Substitutions in a minibinder against a Flavobacterium thioesterase

A tyrosine at the end of a strand marked the site on this target, a thioesterase from Flavobacterium, where both a strand and a helix of a 79-residue minibinder met the surface. All structures and binding outcomes described here were predicted by computation, not measured.

Target sequence: MELKTFYNIRFSDCDSFKHLNNSRYVDYMLNAREDHLKEFHDISMTYLYSKGSGWMVNKHEIIYLNPANYGEQVCIKSELLKYSDDSLFVEMTMWNEQETHIKAILWTKFIHINLLTGKRDNHPEWFAQLAIPLENKEILKPSISERLSVLMPQKV

Starting binder sequence: SNYLLTTLVIFVDEDGDEIHLTIEKDEDGNIEAEFRDEDGELLEEASSDMSDDEMLEKIQEAFGGGPVNPQSVLDLIKQ

Predicted structure:
Amino acid sequence: MELKTFYNIRFSDCDSFKHLNNSRYVDYMLNAREDHLKEFHDISMTYLYSKGSGWMVNKHEIIYLNPANYGEQVCIKSELLKYSDDSLFVEMTMWNEQETHIKAILWTKFIHINLLTGKRDNHPEWFAQLAIPLENKEILKPSISERLSVLMPQKV
Amino acid sequence: SNYLLTTLVIFVDEDGDEIHLTIEKDEDGNIEAEFRDEDGELLEEASSDMSDDEMLEKIQEAFGGGPVNPQSVLDLIKQ
């Protein structure tokens, strides 16, 4: 099942050229991942927090290809690329409404923080049971650029 | 290294040429940013010790007056 949702690019998120600000791509994509977990898997961040688990971004990798314009509707897709004992590696992609042209790809590493101790540690077993089934190892590539080449039409 | 967050950014132009931006933020909120070409050659550097105007100049120099909005890149560096 492909996880995807659609978003309107809002005026306040755009620069003076009416393009989505580069920093706001990350916001849209992270928010979309949260929406996907809730909508498709019934996993809410407030529930995860209530169980004592939080996540902190440790690394972003992002490629900007095509601008998202004010007033445009975009499609954002997400995948869990890799589950690890103390971290998650997630892909988000932003597309035009028709899903024919990729605008950006984001890879994010989240590290697990135990909210009771404030320290990085391993995911609890109840979370592992929820998250491991969501892992899609088939699409993982050695680099974000190699992954992008799979997502784009091949050129001669 | 004691960096809390690393961000690797690739900007691709219409000809397929790339500018690679590496942003590192440490526990104290210090930011280091490096702009490199596809071959890994350093084009420019920026850091949180600079004023916003100084960083905007470095961004503009790194892109050689290309189509990037320097403020949008600055917002990304400071995010």

The binder's first strand paired with the target strand ending in that tyrosine, Y64, through backbone hydrogen bonds to target N58, H60, I62 and Y64. Its second helix and neighbouring loops met a mostly polar patch around target D15, N21, N22 and S23. Each round made one substitution in the parent sequence, the best design up to that point.

Round 1 made S72Q in the binder's second helix, where serine had hydrogen-bonded to target N22, including its backbone. Predicted affinity fell. Glutamine kept the backbone bond and reached target D15 and N21, but contacts with target F17, K59 and L65 disappeared elsewhere. The longer side chain may have nudged the binder out of position.

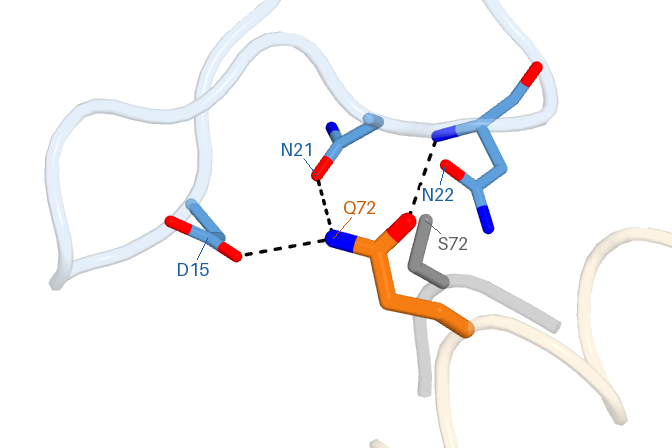
S72Q beside target D15, N21 and N22, with the old side chain in gray, the new one in orange and target residues in blue. Dashes in these pictures mark polar contacts in a single prediction; the description keeps to bonds found in a majority of the models.

In round 2, T6N replaced a binder threonine whose backbone bonded to target N58 and H60. This was predicted to weaken binding. Those bonds survived, although binder L8 lost touch with target K59. Threonine branches at its beta carbon and favors strands more than asparagine does, so it perhaps helped steady the pairing.

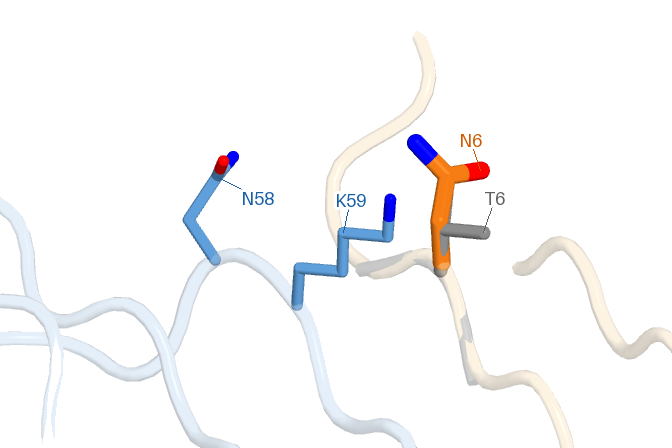
T6N with target N58 and K59.

Round 3 tried V12M further along the binder strand, where valine rested against target L65. The substitution was predicted to be tolerated, without a gain, and was not kept. Methionine lay against target I63 instead and made a backbone bond to Y64, apparently an even trade.

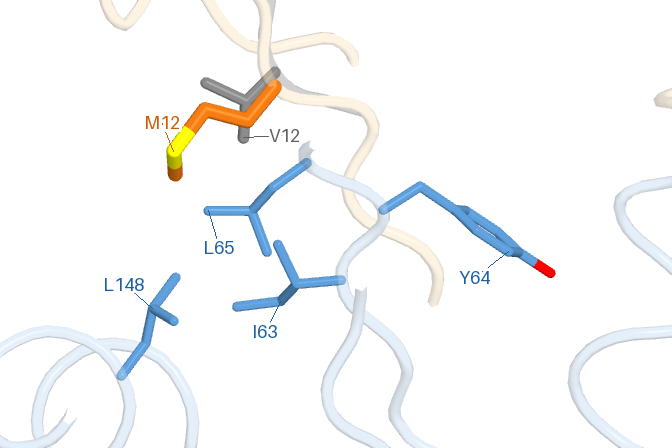
V12M among target I63, Y64, L65 and L148.

Binder L5, nestled against target V57 and N58, underwent L5I in round 4. The change was predicted to diminish binding. Isoleucine only grazed the same residues, suggesting that moving the branch closer to the backbone cost useful reach.

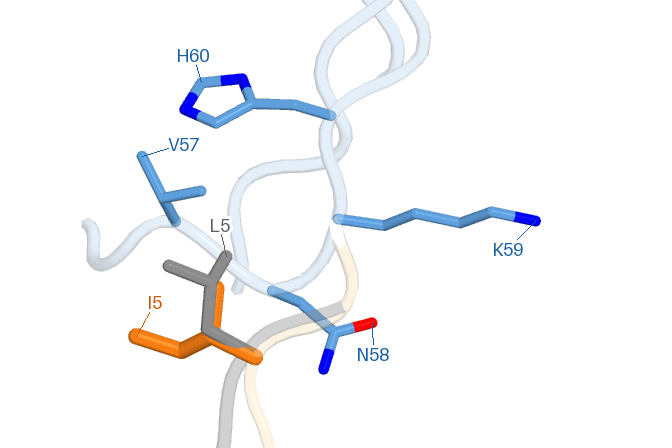
L5I alongside target V57, N58, K59 and H60.

Round 5 introduced V9L at a binder strand position facing target I62 and Y64. Predicted affinity fell sharply. Leucine still touched both, while binder L8 lost target K59 and new hydrogen bonds appeared at the polar patch. The contacts alone did not explain so large a drop, though extra bulk may have strained the strand pairing.

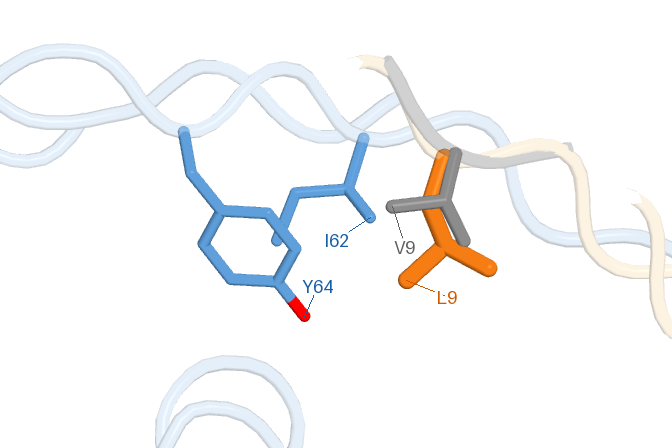
V9L opposite target I62 and Y64.

Round 6 returned to the binder valine beside target L65 with V12W. This was predicted to be severely damaging. No reliable bound arrangement emerged, so new contacts could not be assigned. The large, rigid ring plausibly failed to fit where flexible methionine had found room.

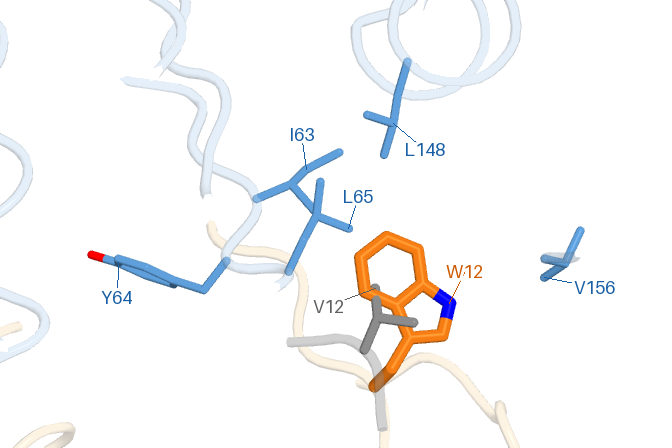
V12W with target I63, Y64, L65, L148 and V156.

In round 7, L8K replaced a binder leucine that touched target K59 and E61 and made backbone bonds to H60 and I62. It was predicted to boost binding and entered the parent sequence. Lysine preserved the backbone bonds and lay against target K59 despite their shared positive charge, while binder N69 gained a hydrogen bond to target S16. Attraction to target E61 would be a tempting explanation, but no salt bridge appeared, and the local contacts left the gain unexplained.

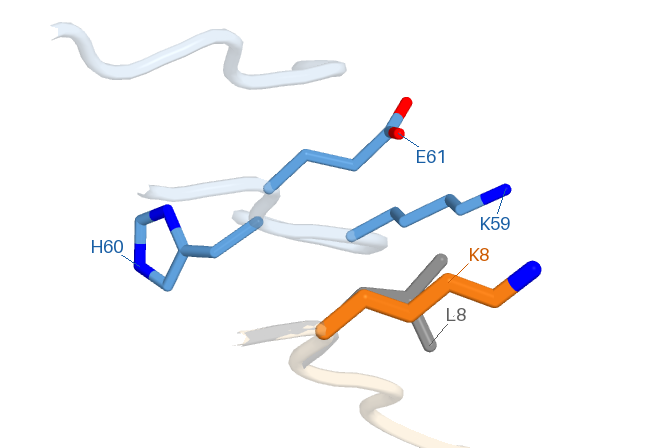
L8K near target K59, H60 and E61.

Round 8 applied V9A to the binder valine lying against target I62 and Y64. Predicted affinity rose, and alanine joined K8 in the parent sequence. Its methyl group scarcely reached either target residue. Taken with the leucine result, this suggested a tight space where a smaller side chain let the strands settle together more comfortably.

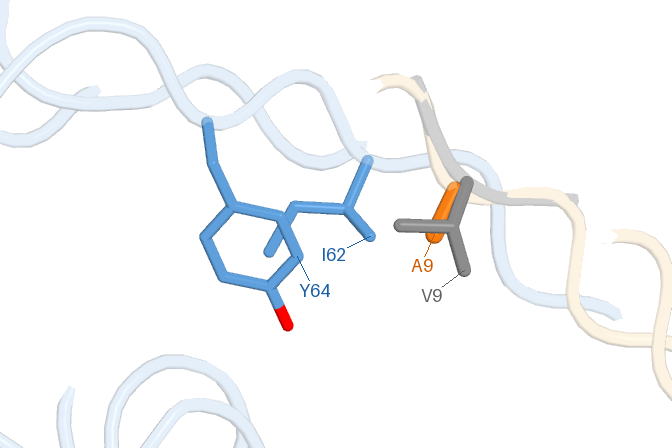
V9A opposite target I62 and Y64.

Round 9 tested Y3K in the binder's opening loop, where tyrosine had no lasting contact with the target. Predicted affinity stayed about level, and the parent sequence stood. Lysine found no steady partner either, which probably explained the indifference.

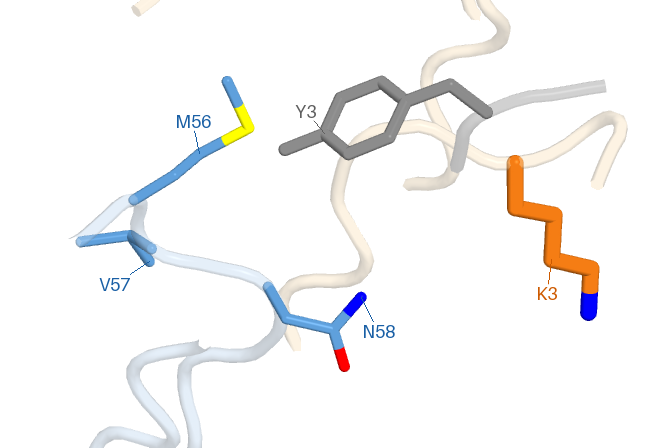
Y3K with target M56, V57 and N58.

In round 10, K8M exchanged the binder lysine beside target K59 for an uncharged residue. This was predicted to be tolerated but no better, so lysine stayed. Methionine retained the backbone bonds and touched target K59 and E61, as leucine had. Positive charge therefore seemed unnecessary, and the advantage over leucine may have come from a flexible, unbranched chain.

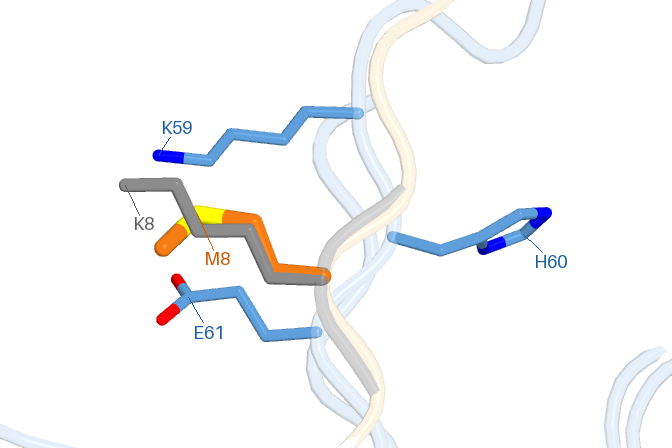
K8M near target K59, H60 and E61.

Round 11 made L76I in the binder's second helix, where leucine leaned on target N22 and Y64. The substitution was predicted to weaken binding. Isoleucine kept both contacts and added target S23, but other interactions shifted, and binder Q79 lost a hydrogen bond it had by then formed with target D27. Beta branching, which suits helices less well, may have disturbed the local fit despite some added contacts.

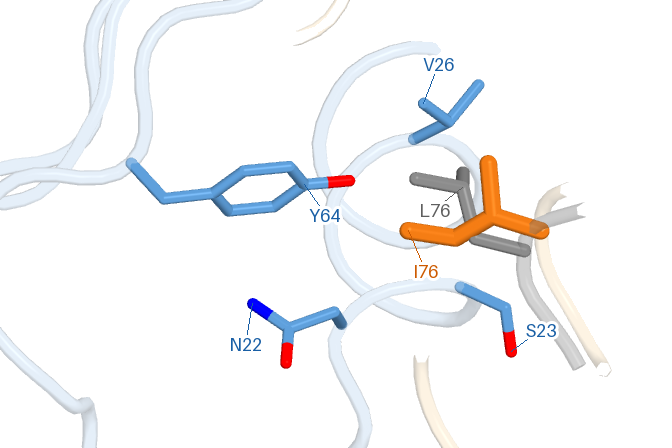
L76I among target N22, S23, V26 and Y64.

Round 12 brought Q79H to the binder's last residue, which hydrogen-bonded to target D27 and the backbone of S23. Predicted binding hardly changed, and glutamine was retained. Histidine kept a bond to D27 and rested against target S23 and V26, perhaps offsetting the lost backbone bond.

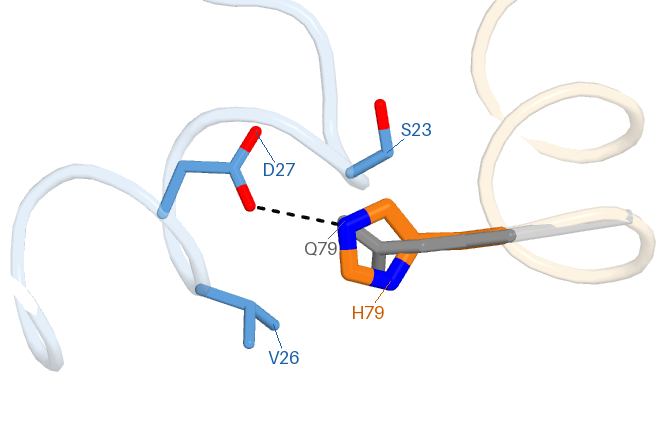
Q79H beside target S23, V26 and D27.

In round 13, A9L replaced the binder alanine that just brushed target I62 and Y64. It was predicted to diminish binding greatly. The binder could no longer be placed on the target with confidence. Leucine had now fared badly here in two backgrounds, supporting the inference that space was limited.

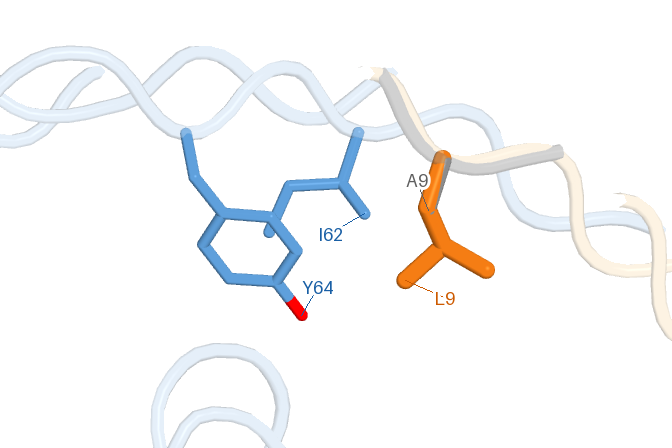
A9L opposite target I62 and Y64.

Round 14 tried L4A at a binder loop residue in only glancing contact with target N58. The effect on binding was predicted to be neutral, and leucine stayed. Alanine skimmed target V57 and N58, while binder Y3 gained a contact with target I113 and binder S72 lost one with target D15. The leucine side chain probably contributed little.

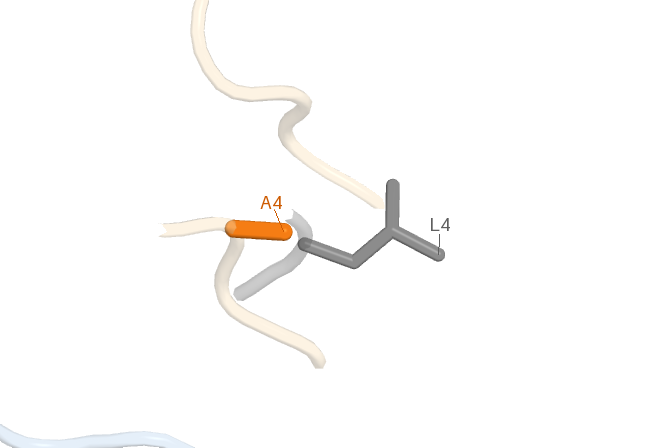
L4A, with no target residue close enough to be drawn.

Round 15 made S72D at the binder serine that now touched target D15 and N21 while hydrogen-bonding to N22. This was predicted to be damaging. Aspartate bonded to N21 but gave up the bonds to N22 and set a negative charge near D15. Repulsion likely contributed, although the loss with neutral glutamine suggested that serine's size and bonding geometry mattered too.

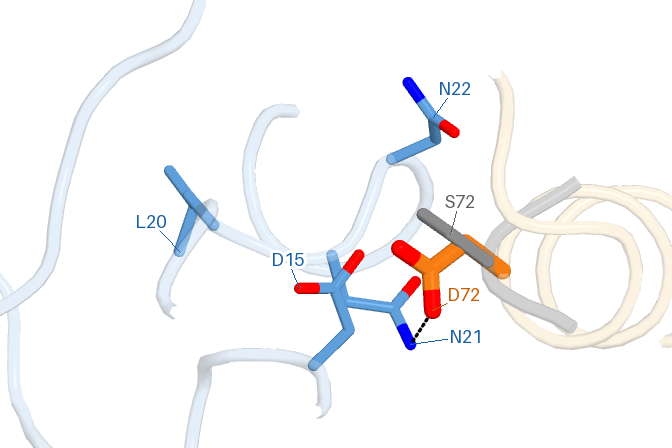
S72D among target D15, L20, N21 and N22.

In round 16, P67T altered a binder loop proline that lightly brushed target F17. Predicted affinity was essentially unchanged, and the substitution was not kept. Threonine made equally little contact, consistent with a position at the margin of the interface.

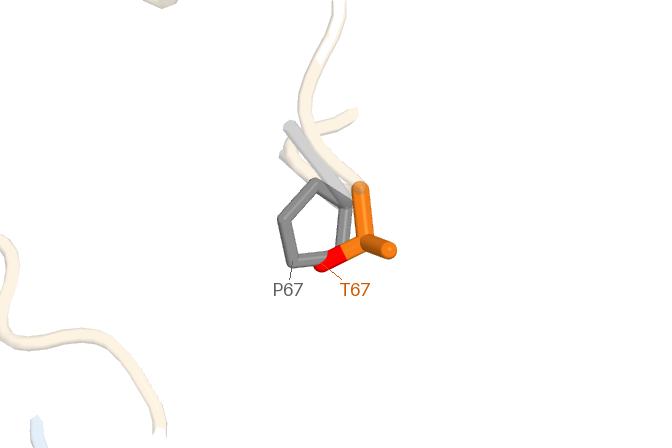
P67T, with no target residue near enough to be shown.

The best design overall carried L8K+V9A and was predicted to bind far better than the starting design, with a confidently modelled interface.

Final binder sequence: SNYLLTTKAIFVDEDGDEIHLTIEKDEDGNIEAEFRDEDGELLEEASSDMSDDEMLEKIQEAFGGGPVNPQSVLDLIKQ

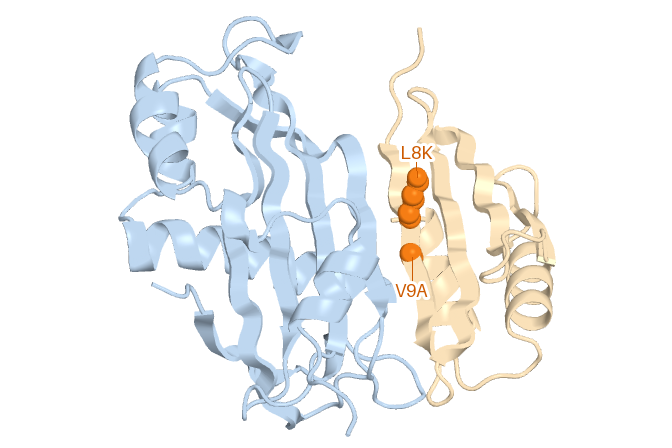
The whole final complex, with the target in pale blue, the binder in pale orange and the L8K+V9A side chains as orange spheres.

For this target, the predictions favored a binder strand paired with target N58 through Y64, using the backbones of binder positions 6, 8, 10 and 12. Along that strand they preferred leucine over isoleucine at 5, threonine over asparagine at 6, an unbranched lysine or methionine at 8, and a small alanine at 9, opposite target I62 and Y64. Valine or methionine served at 12. Binder T7, I10 and F11 contacted target H60, I63 and Y64, respectively, but were never varied.

At the polar patch, the predictions favored binder serine at 72 to bond with target N22, leucine at 76 against target N22 and Y64, and glutamine or histidine at 79 to reach target D27. Binder N69 and D75 added hydrogen bonds whose value went untested, while peripheral positions 3, 4 and 67 accepted the substitutions tried. The choices to avoid were a longer or acidic side chain at 72, isoleucine at 76 and, above all, leucine at 9 or tryptophan at 12, where added bulk brought the largest predicted losses.